# Nanobody recognition of phenylacetate-coenzyme A ligase

The target was phenylacetate-coenzyme A ligase from Clostridiales bacterium.

Target sequence: MDKVKGRSDDMLKIRGVNVFPSQIESVIVGNDKIGGHYQLVVRREGFADTLEVKVELVDAKILESFQDIEKLKKDLQHNLETVLGIQCKITILEPKTLERFVGKAQRIVDLRSK

Starting nanobody, numbered sequentially along the chain: QVQLVESGGGLVQAGDSLRLSCAASGLTSSILHMGWFRQAPGREREFVASIRWSTGRTYGTDSVKGRFAISRDNAKNTMYLQMNSLKPEDTAVYYCAALLLIRGVLLDTYWGQGTQVTVSS

Modelled complex:
């Protein structure tokens, strides 16, 4: 059996690392500048998989500080990479931009083949 | 697409002044902020100064306060950094950055290629 076929409903394998949405959620809950809604986008780019994590600002007033937005992006990148063990791209959206999903699998957009 | 082009860097002595420019082109979206960040070798990129594009309100990190002044020419989509009383610790590659709101919802930061500022003692 291939190591991918037996994975749980929400698990992603990216560059040999098992990635669970609950790991993403743990970082999101710990940051008071972003909301609880997220989307994961996985792509194959050249010879490597890439992971994009899309999050929303909790309040549009955060946009008033360029320094704070860049610090937020840097902090999220660091915390996610630490928890996940892989590098990821952070995309920050305005409040209430992402679709509201009930299930964890609905938050995953896997664009690698198929 | 969006391009940011810095100019005005160079080699100067402590106490000298320099003026950096950053011209933005290819804009199809609103600029929220433009700003300057700098990176010395082996260090993380750090914030220097920024300007809220719609209002002209300026912000600056404490280490440059009173020495650097940021300004803009709204008609030319150009931002400037006047750097006075330069110190060797100001030596870095200076990057222009623009925070844009894409399609009304997506926040993205565009970066220039950087311009070297070297301050000798």
């Amino acid at each position: 059996m291939d190591k991918v076929k037996g994975r749980s409903d929400d698990m992603l394998k990216i560059r040999g690392v098992n990635v669970f949405p609950s790991q993403i959620e743990s970082v999101i809950v710990g940051n008071d500048k972003i909301g609880g809604h997220y989307q994961l986008v996985v792509r194959r780019e050249g010879f490597a998989d890439t992971l994009e994590v899309k999050v929303e600002l909790v309040d549009a007033k955060i946009l008033e500080s360029f320094q704070d937005i860049e610090k937020l992006k840097k902090d999220l990148q660091h915390n996610l990479e630490t928890v996940l063990g892989i590098q990821c791209k952070i995309t920050i959206l305005e409040p209430k931009t992402l679709e509201r999903f009930v299930g964890k699998a609905q938050r995953i957009v896997d664009l690698r083949s198929k | 697409q969006v391009q940011l082009v810095e100019s005005g860097g160079g080699l100067v002595q402590a106490g000298d002044s320099l003026r950096l420019s950053c011209a933005a082109s290819g804009l199809t979206s609103s600029i929220l902020h433009m700003g300057w960040f700098r990176q010395a070798p082996g260090r993380e990129r750090e914030f220097v100064a920024s300007i809220r594009w719609s209002t002209g309100r300026t912000y600056g990190t404490d280490s440059v306060k009173g020495r650097f002044a940021i300004s803009r020419d709204n008609a030319k989509n150009t931002m400037y950094l006047q750097m006075n009383s330069l110190k060797p610790e100001d030596t870095a590659v200076y990057y222009c950055a623009a925070l844009l709101l894409i399609r009304g919802v997506l926040l993205d930061t565009y970066w220039g290629q950087g311009t070297q500022v070297t301050v000798s003692s």

All structures and binding effects described here were predicted by computation, and none was measured.

## Trial 1

For H33→V with L107→D, predicted binding was lower than for the starting design, which remained the reference. In CDR1, H33 had hydrogen-bonded to the backbone of target L63 and rested against E64 and F66; valine kept only the F66 contact. In CDR3, L107 had lain against target L57, L63 and I92, pairing backbones with I92, whereas D107 made only a backbone hydrogen bond to target K73. Aspartate probably suited that nonpolar patch poorly, although either mutation could have been responsible.

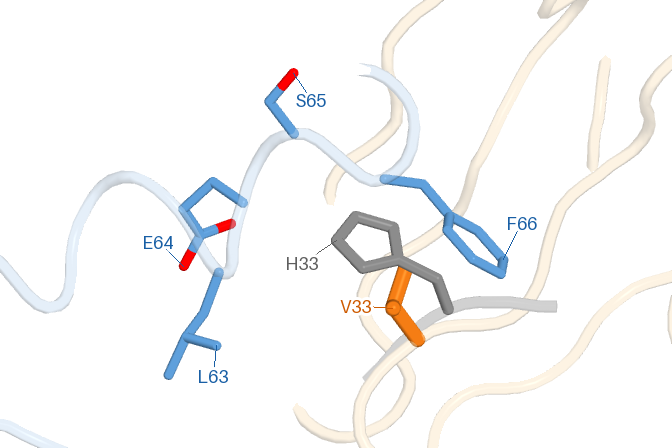
H33→V beside target L63, E64, S65 and F66, with the old side chain gray, the new one orange and target residues blue. These views use one predicted model apiece and draw its polar contacts as dashes; only those that persist from model to model count as bonds in the text.

## Trial 2

Following G104→K and L107→W, modelled binding was essentially unaltered, and the reference was kept. Like glycine, K104 only grazed target E94. W107 preserved the contact with target L63 and the backbone pairing with I92, and exchanged packing against L57 and I92 for packing and a hydrogen bond at E94. Binder L101 left target E94, while binder D108 formed a salt bridge with target K73. These gains and losses may have cancelled.

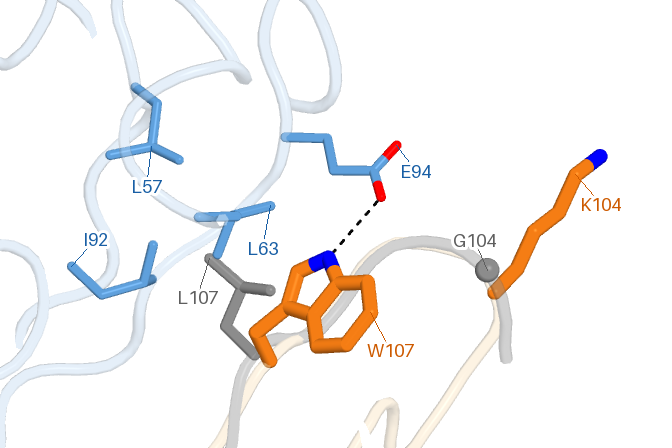
L107→W and G104→K with target L57, L63, I92 and E94.

## Trial 3

The L32→Q, G104→L variant showed reduced predicted binding. L32 in CDR1 had only brushed target L63, and glutamine found no lasting partner. Binder position 104 stayed at the fringe of target E94. The contacts did not explain the decline.

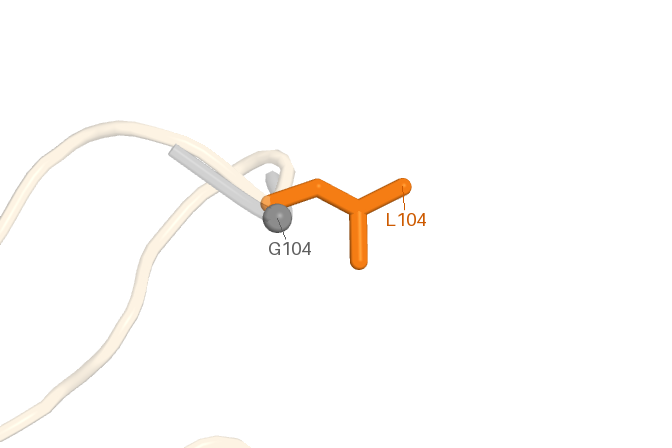
G104→L, with no target residue near enough to be drawn.

## Trial 4

For S50→I with L101→F, computed binding was lower. In CDR2, I50 kept the serine's contact with target F66 and added Q67; in CDR3, F101 lay against target E94 as leucine had. Neighbouring CDR3 contacts rearranged, and the binder framework lost both the packing of F37 against target E70 and the salt bridge from E44 to target K74. The larger side chains may have disturbed how the nanobody sat.

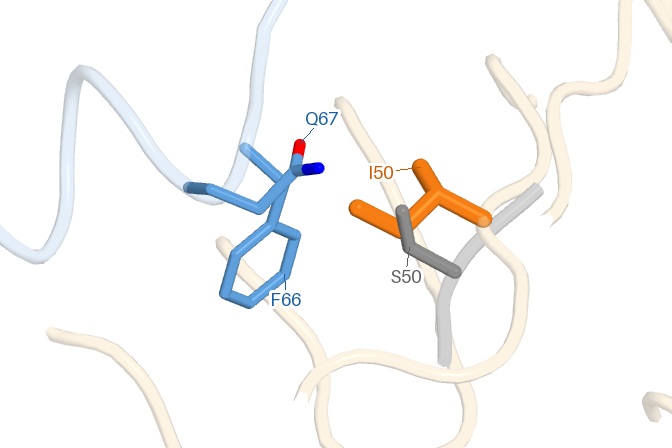
S50→I beside target F66 and Q67.

## Trial 5

Following L99→I and D108→E, both in CDR3, predicted binding was reduced. I99 still met target F66 and I69. D108 had scarcely reached target K73, and the longer glutamate formed a salt bridge with target K89. However, binder F37 lost its packing against target E70, and binder T109 against target F66, which may have outweighed the new ion pair.

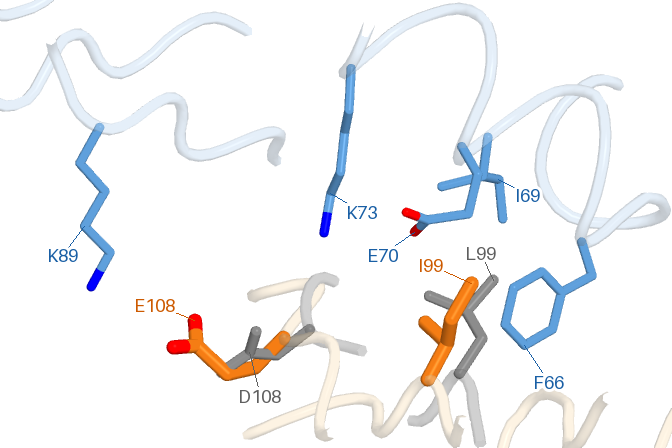
L99→I and D108→E with target F66, I69, E70, K73 and K89.

## Trial 6

The H33→Y, G104→N variant showed weaker modelled binding. Y33 hydrogen-bonded to the backbones of target L63 and E64 and stayed against F66, but lacked the histidine's packing against E64. N104 remained marginal to target E94, and binder Y59 gained contact with target Q67. Added hydrogen bonding did not ensure a better prediction, and the contacts left the cause unclear.

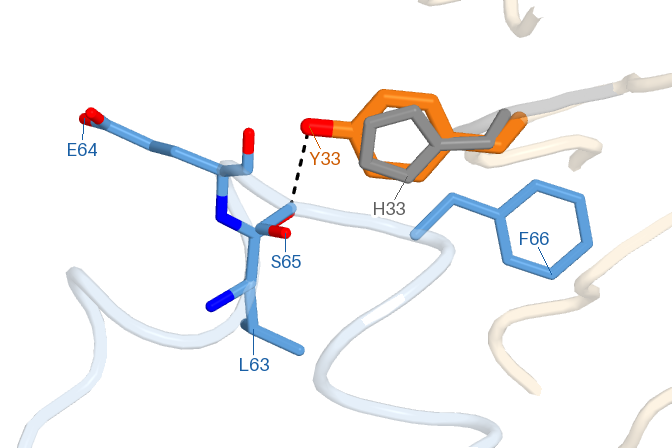
H33→Y beside target L63, E64, S65 and F66.

## Trial 7

For R52→E with T109→H, binding was predicted to be lower. R52 in CDR2 had been just within reach of target E64; glutamate, which shares that residue's charge, made no stable contact. In CDR3, H109 retained the hydrogen bond to target E70 but lost the threonine's packing against F66 and E70. The charge reversal, the lost packing or both could have mattered.

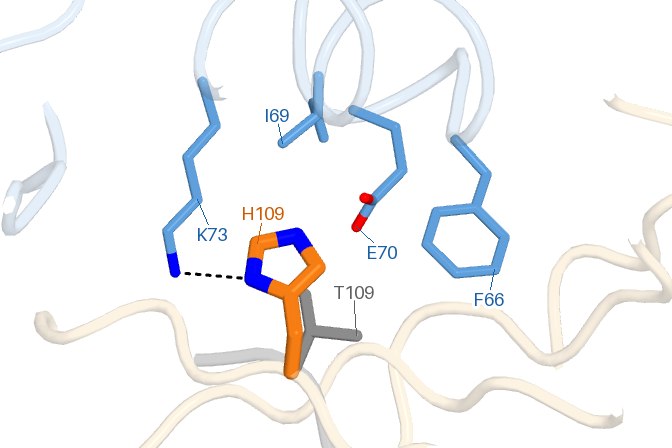
T109→H beside target F66, I69, E70 and K73.

## Trial 8

Following H33→V and G104→Y, predicted binding was greatly reduced. The variant could not be placed reliably on the target, so the fate of the H33 contacts with target L63, E64 and F66 was unknown. V33 had allowed a defined complex in trial 1, which suggested that the bulky Y104, or the combination, contributed.

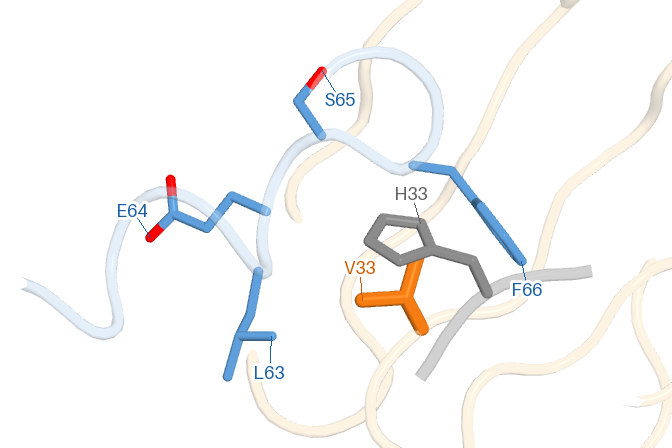
H33→V with target L63, E64, S65 and F66.

## Trial 9

The V105→T, L106→V variant showed improved predicted binding and became the reference. In CDR3, T105 preserved the backbone pairing with target E94 and the contact with T97. V106 stayed against target L93 but no longer reached T91. No new contact accounted for the gain. Because β-branched residues favor extended backbones, V106 may have steadied this segment alongside the target strand.

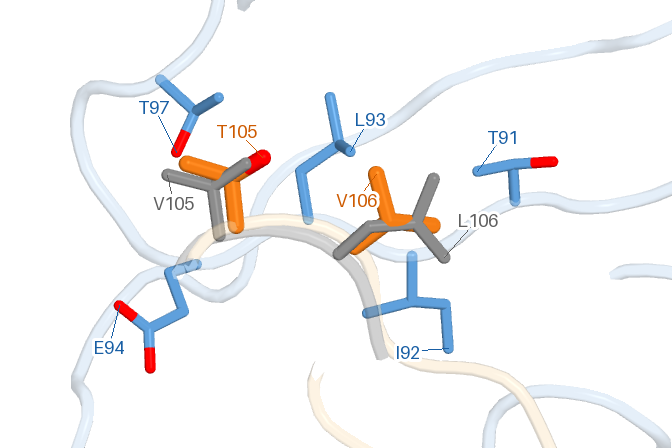
V105→T and L106→V with target T91, I92, L93, E94 and T97.

## Trial 10

For G35→Y with R52→I, computed binding was far lower, and no dependable model of the complex emerged. In the reference, G35 of CDR1 had lightly touched target F66, and R52 had formed a salt bridge with target E64. Isoleucine could not supply that charge, and tyrosine may have crowded the space beside target F66.

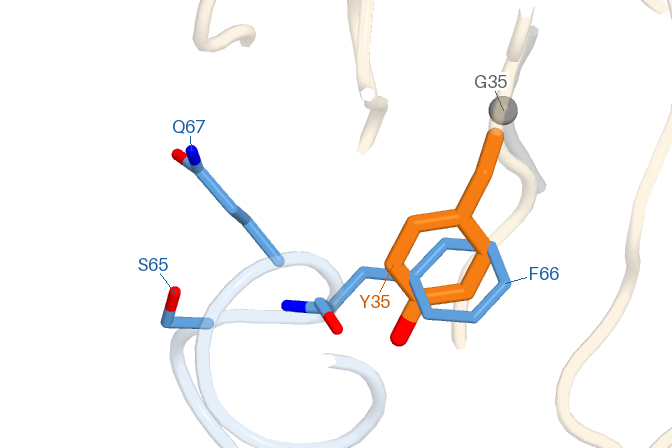
G35→Y, laid onto the earlier design's pose, with target S65, F66 and Q67.

## Trial 11

Following A98→I and T109→I in CDR3, predicted binding was enhanced, and both mutations entered the reference. Binder position 98 still hardly met target F66. I109 gave up the threonine's hydrogen bonds to target E70 and K73 but kept its packing against F66 and E70. Binder D108 gained a salt bridge with target K73 and binder W111 met target E70, while binder E44 lost its bridge to target K74. Nonpolar packing at position 109 appeared sufficient, although the effect of I98 was not separated.

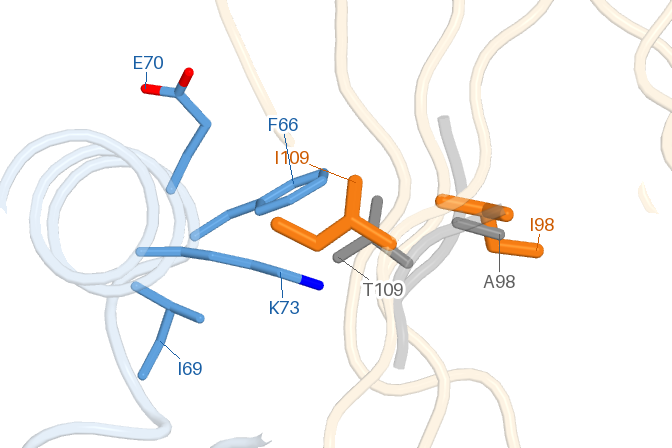
T109→I and A98→I with target F66, I69, E70 and K73.

## Trial 12

The G104→S, I109→E variant showed sharply reduced modelled binding. S104 stayed peripheral to target E94. E109 lost the isoleucine's packing against target F66 and E70 and brought a negative charge close to E70. It formed a salt bridge with target K73, but binder D108 lost its own bridge to that lysine. Repulsion and lost packing were plausible causes.

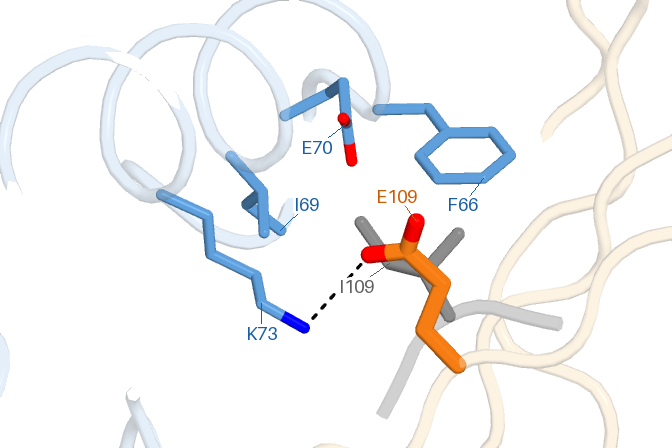
I109→E beside target F66, I69, E70 and K73.

## Trial 13

For Y59→M with T105→S, predicted binding was about steady, and the reference stood. In CDR2, the tyrosine's hydrogen bond to the backbone of target E64 gave way to methionine packing against S65, perhaps an even exchange. S105 kept both the backbone pairing with target E94 and the contact with T97, so neither seemed to need the threonine's methyl group.

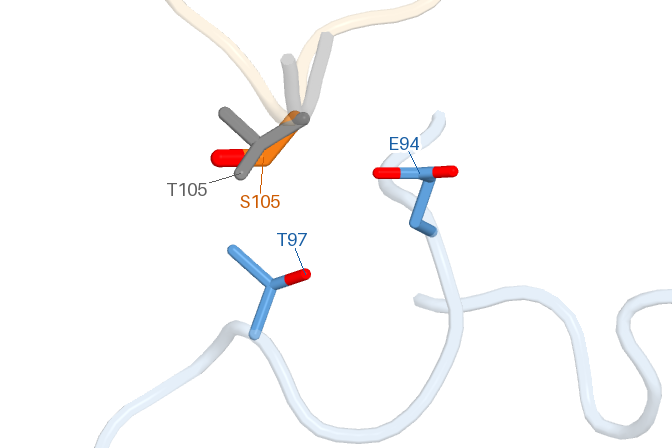
T105→S beside target E94 and T97.

## Trial 14

Following D108→G and I109→P, computed binding was enhanced, and this variant became the reference. A backbone hydrogen bond from G108 replaced the salt bridge to target K73, and P109 lay against target E70 but no longer F66. The backbone pairing with target E94 passed from binder T105 to G104, and T105 moved from target T97 to L93. Binder H33 also gained target S65, while binder F37 lost target E70. A flexible glycine beside a rigid proline may have let CDR3 settle more favorably along the strand.

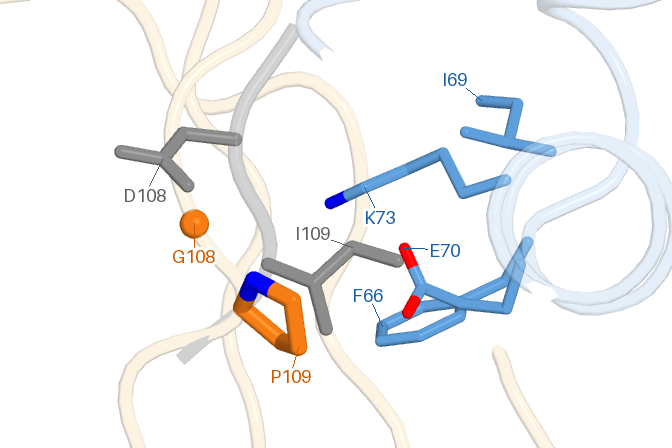
I109→P and D108→G with target F66, I69, E70 and K73.

## Trial 15

The G35→Y, R52→N variant showed much weaker predicted binding. The nanobody shifted on the target, and Y35 took over the hydrogen bond to the target L63 backbone and the packing against F66 from binder H33. N52 lost the arginine's packing and salt bridge with target E64, although binder R57 formed a bridge instead. As in trial 10, added bulk at position 35 could not be separated from the loss of R52.

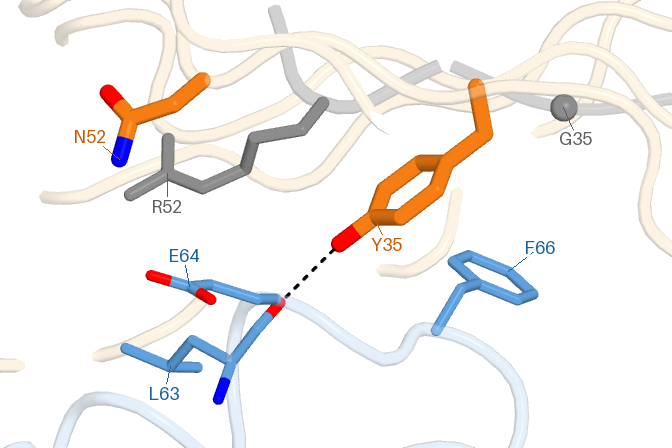
G35→Y and R52→N with target L63, E64 and F66.

## Trial 16

For H33→N with L99→R, modelled binding was lower. N33 kept the hydrogen bond to the target L63 backbone and the contact with F66, but lost E64 and S65. R99 still met target F66 and I69 and added a hydrogen bond to the F66 backbone and a salt bridge with E70, yet its charge lay near target K73. Binder Y59 also lost its hydrogen bond to target E64. These losses and the repulsion may have outweighed the new bonds.

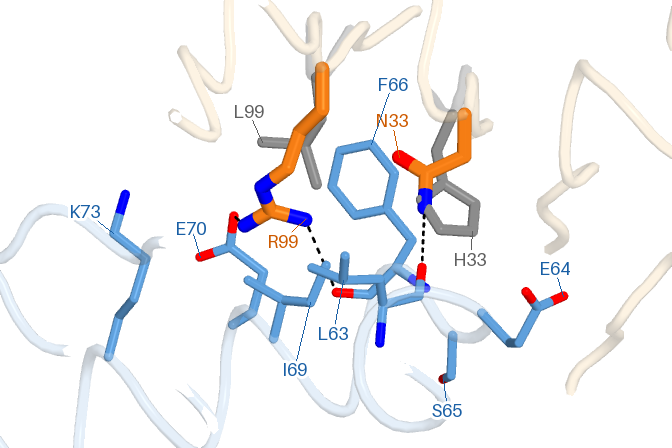
H33→N and L99→R with target L63, E64, S65, F66, I69, E70 and K73.

## Trial 17

Following L32→Y and R103→K, predicted binding was greatly reduced. Y32 packed against target I69, which leucine had only skimmed, while K103 in CDR3 remained as marginal to target T97 as arginine had been. Binder H33 lost its hydrogen bond to target L63, and both H33 and R52 lost their packing against target E64. The larger ring at position 32 may have displaced the neighbouring histidine.

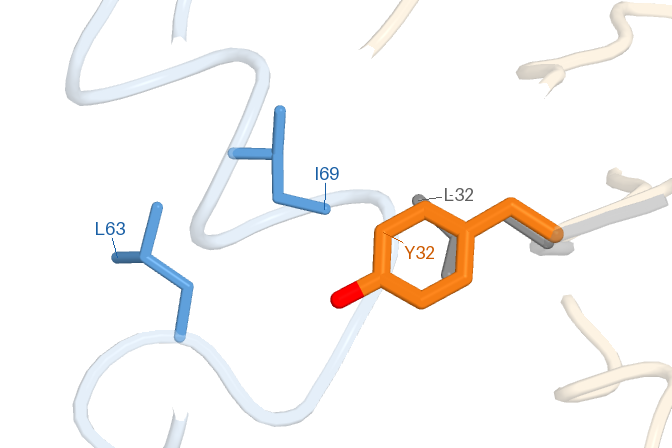
L32→Y beside target L63 and I69.

## The final design

The best design was that of trial 14, with predicted binding far better than at the start. It differed from the starting sequence by A98→I, V105→T, L106→V, D108→G and T109→P. In its confidently modelled complex, binder V106 held the backbone pairing with target I92 that L107 had originally made.

Final sequence: QVQLVESGGGLVQAGDSLRLSCAASGLTSSILHMGWFRQAPGREREFVASIRWSTGRTYGTDSVKGRFAISRDNAKNTMYLQMNSLKPEDTAVYYCAILLLIRGTVLGPYWGQGTQVTVSS

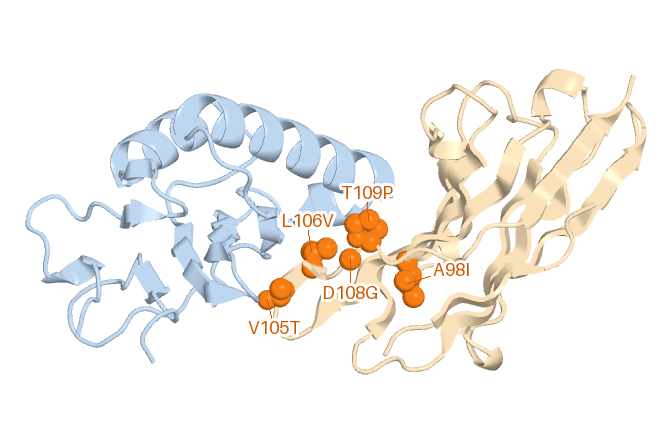
The whole final complex, with the target pale blue, the binder pale orange and side chains that differ from the start as orange spheres.

## What the target asked of a binder

The predictions favored enclosing target F66 with binder H33, F37, S50, A97 and L99, a mixture of rings, small side chains and an aliphatic one. Nearby, binder F47 covered target Q67, H33 bonded to the target L63 backbone, and the positive R52 and the Y59 side chain engaged target E64. Every variant that replaced binder L32, H33, G35, R52 or L99 fared worse, although mutations always came in pairs and individual blame remained an inference.

Along target I92 to E94, the predictions favored backbone pairing by binder residues 104 to 106, with glycine at 104, a small hydroxyl side chain at 105 and valine at 106. At binder position 109 they favored a nonpolar residue, with proline after G108 in the best design.

They disfavored variants with tyrosine at binder position 32 or 35, aspartate at 107, or a charge at 99 or 109. Target E70 and K73 lay so close together that the charges tried at those last two positions paired with one only while approaching the like charge of the other.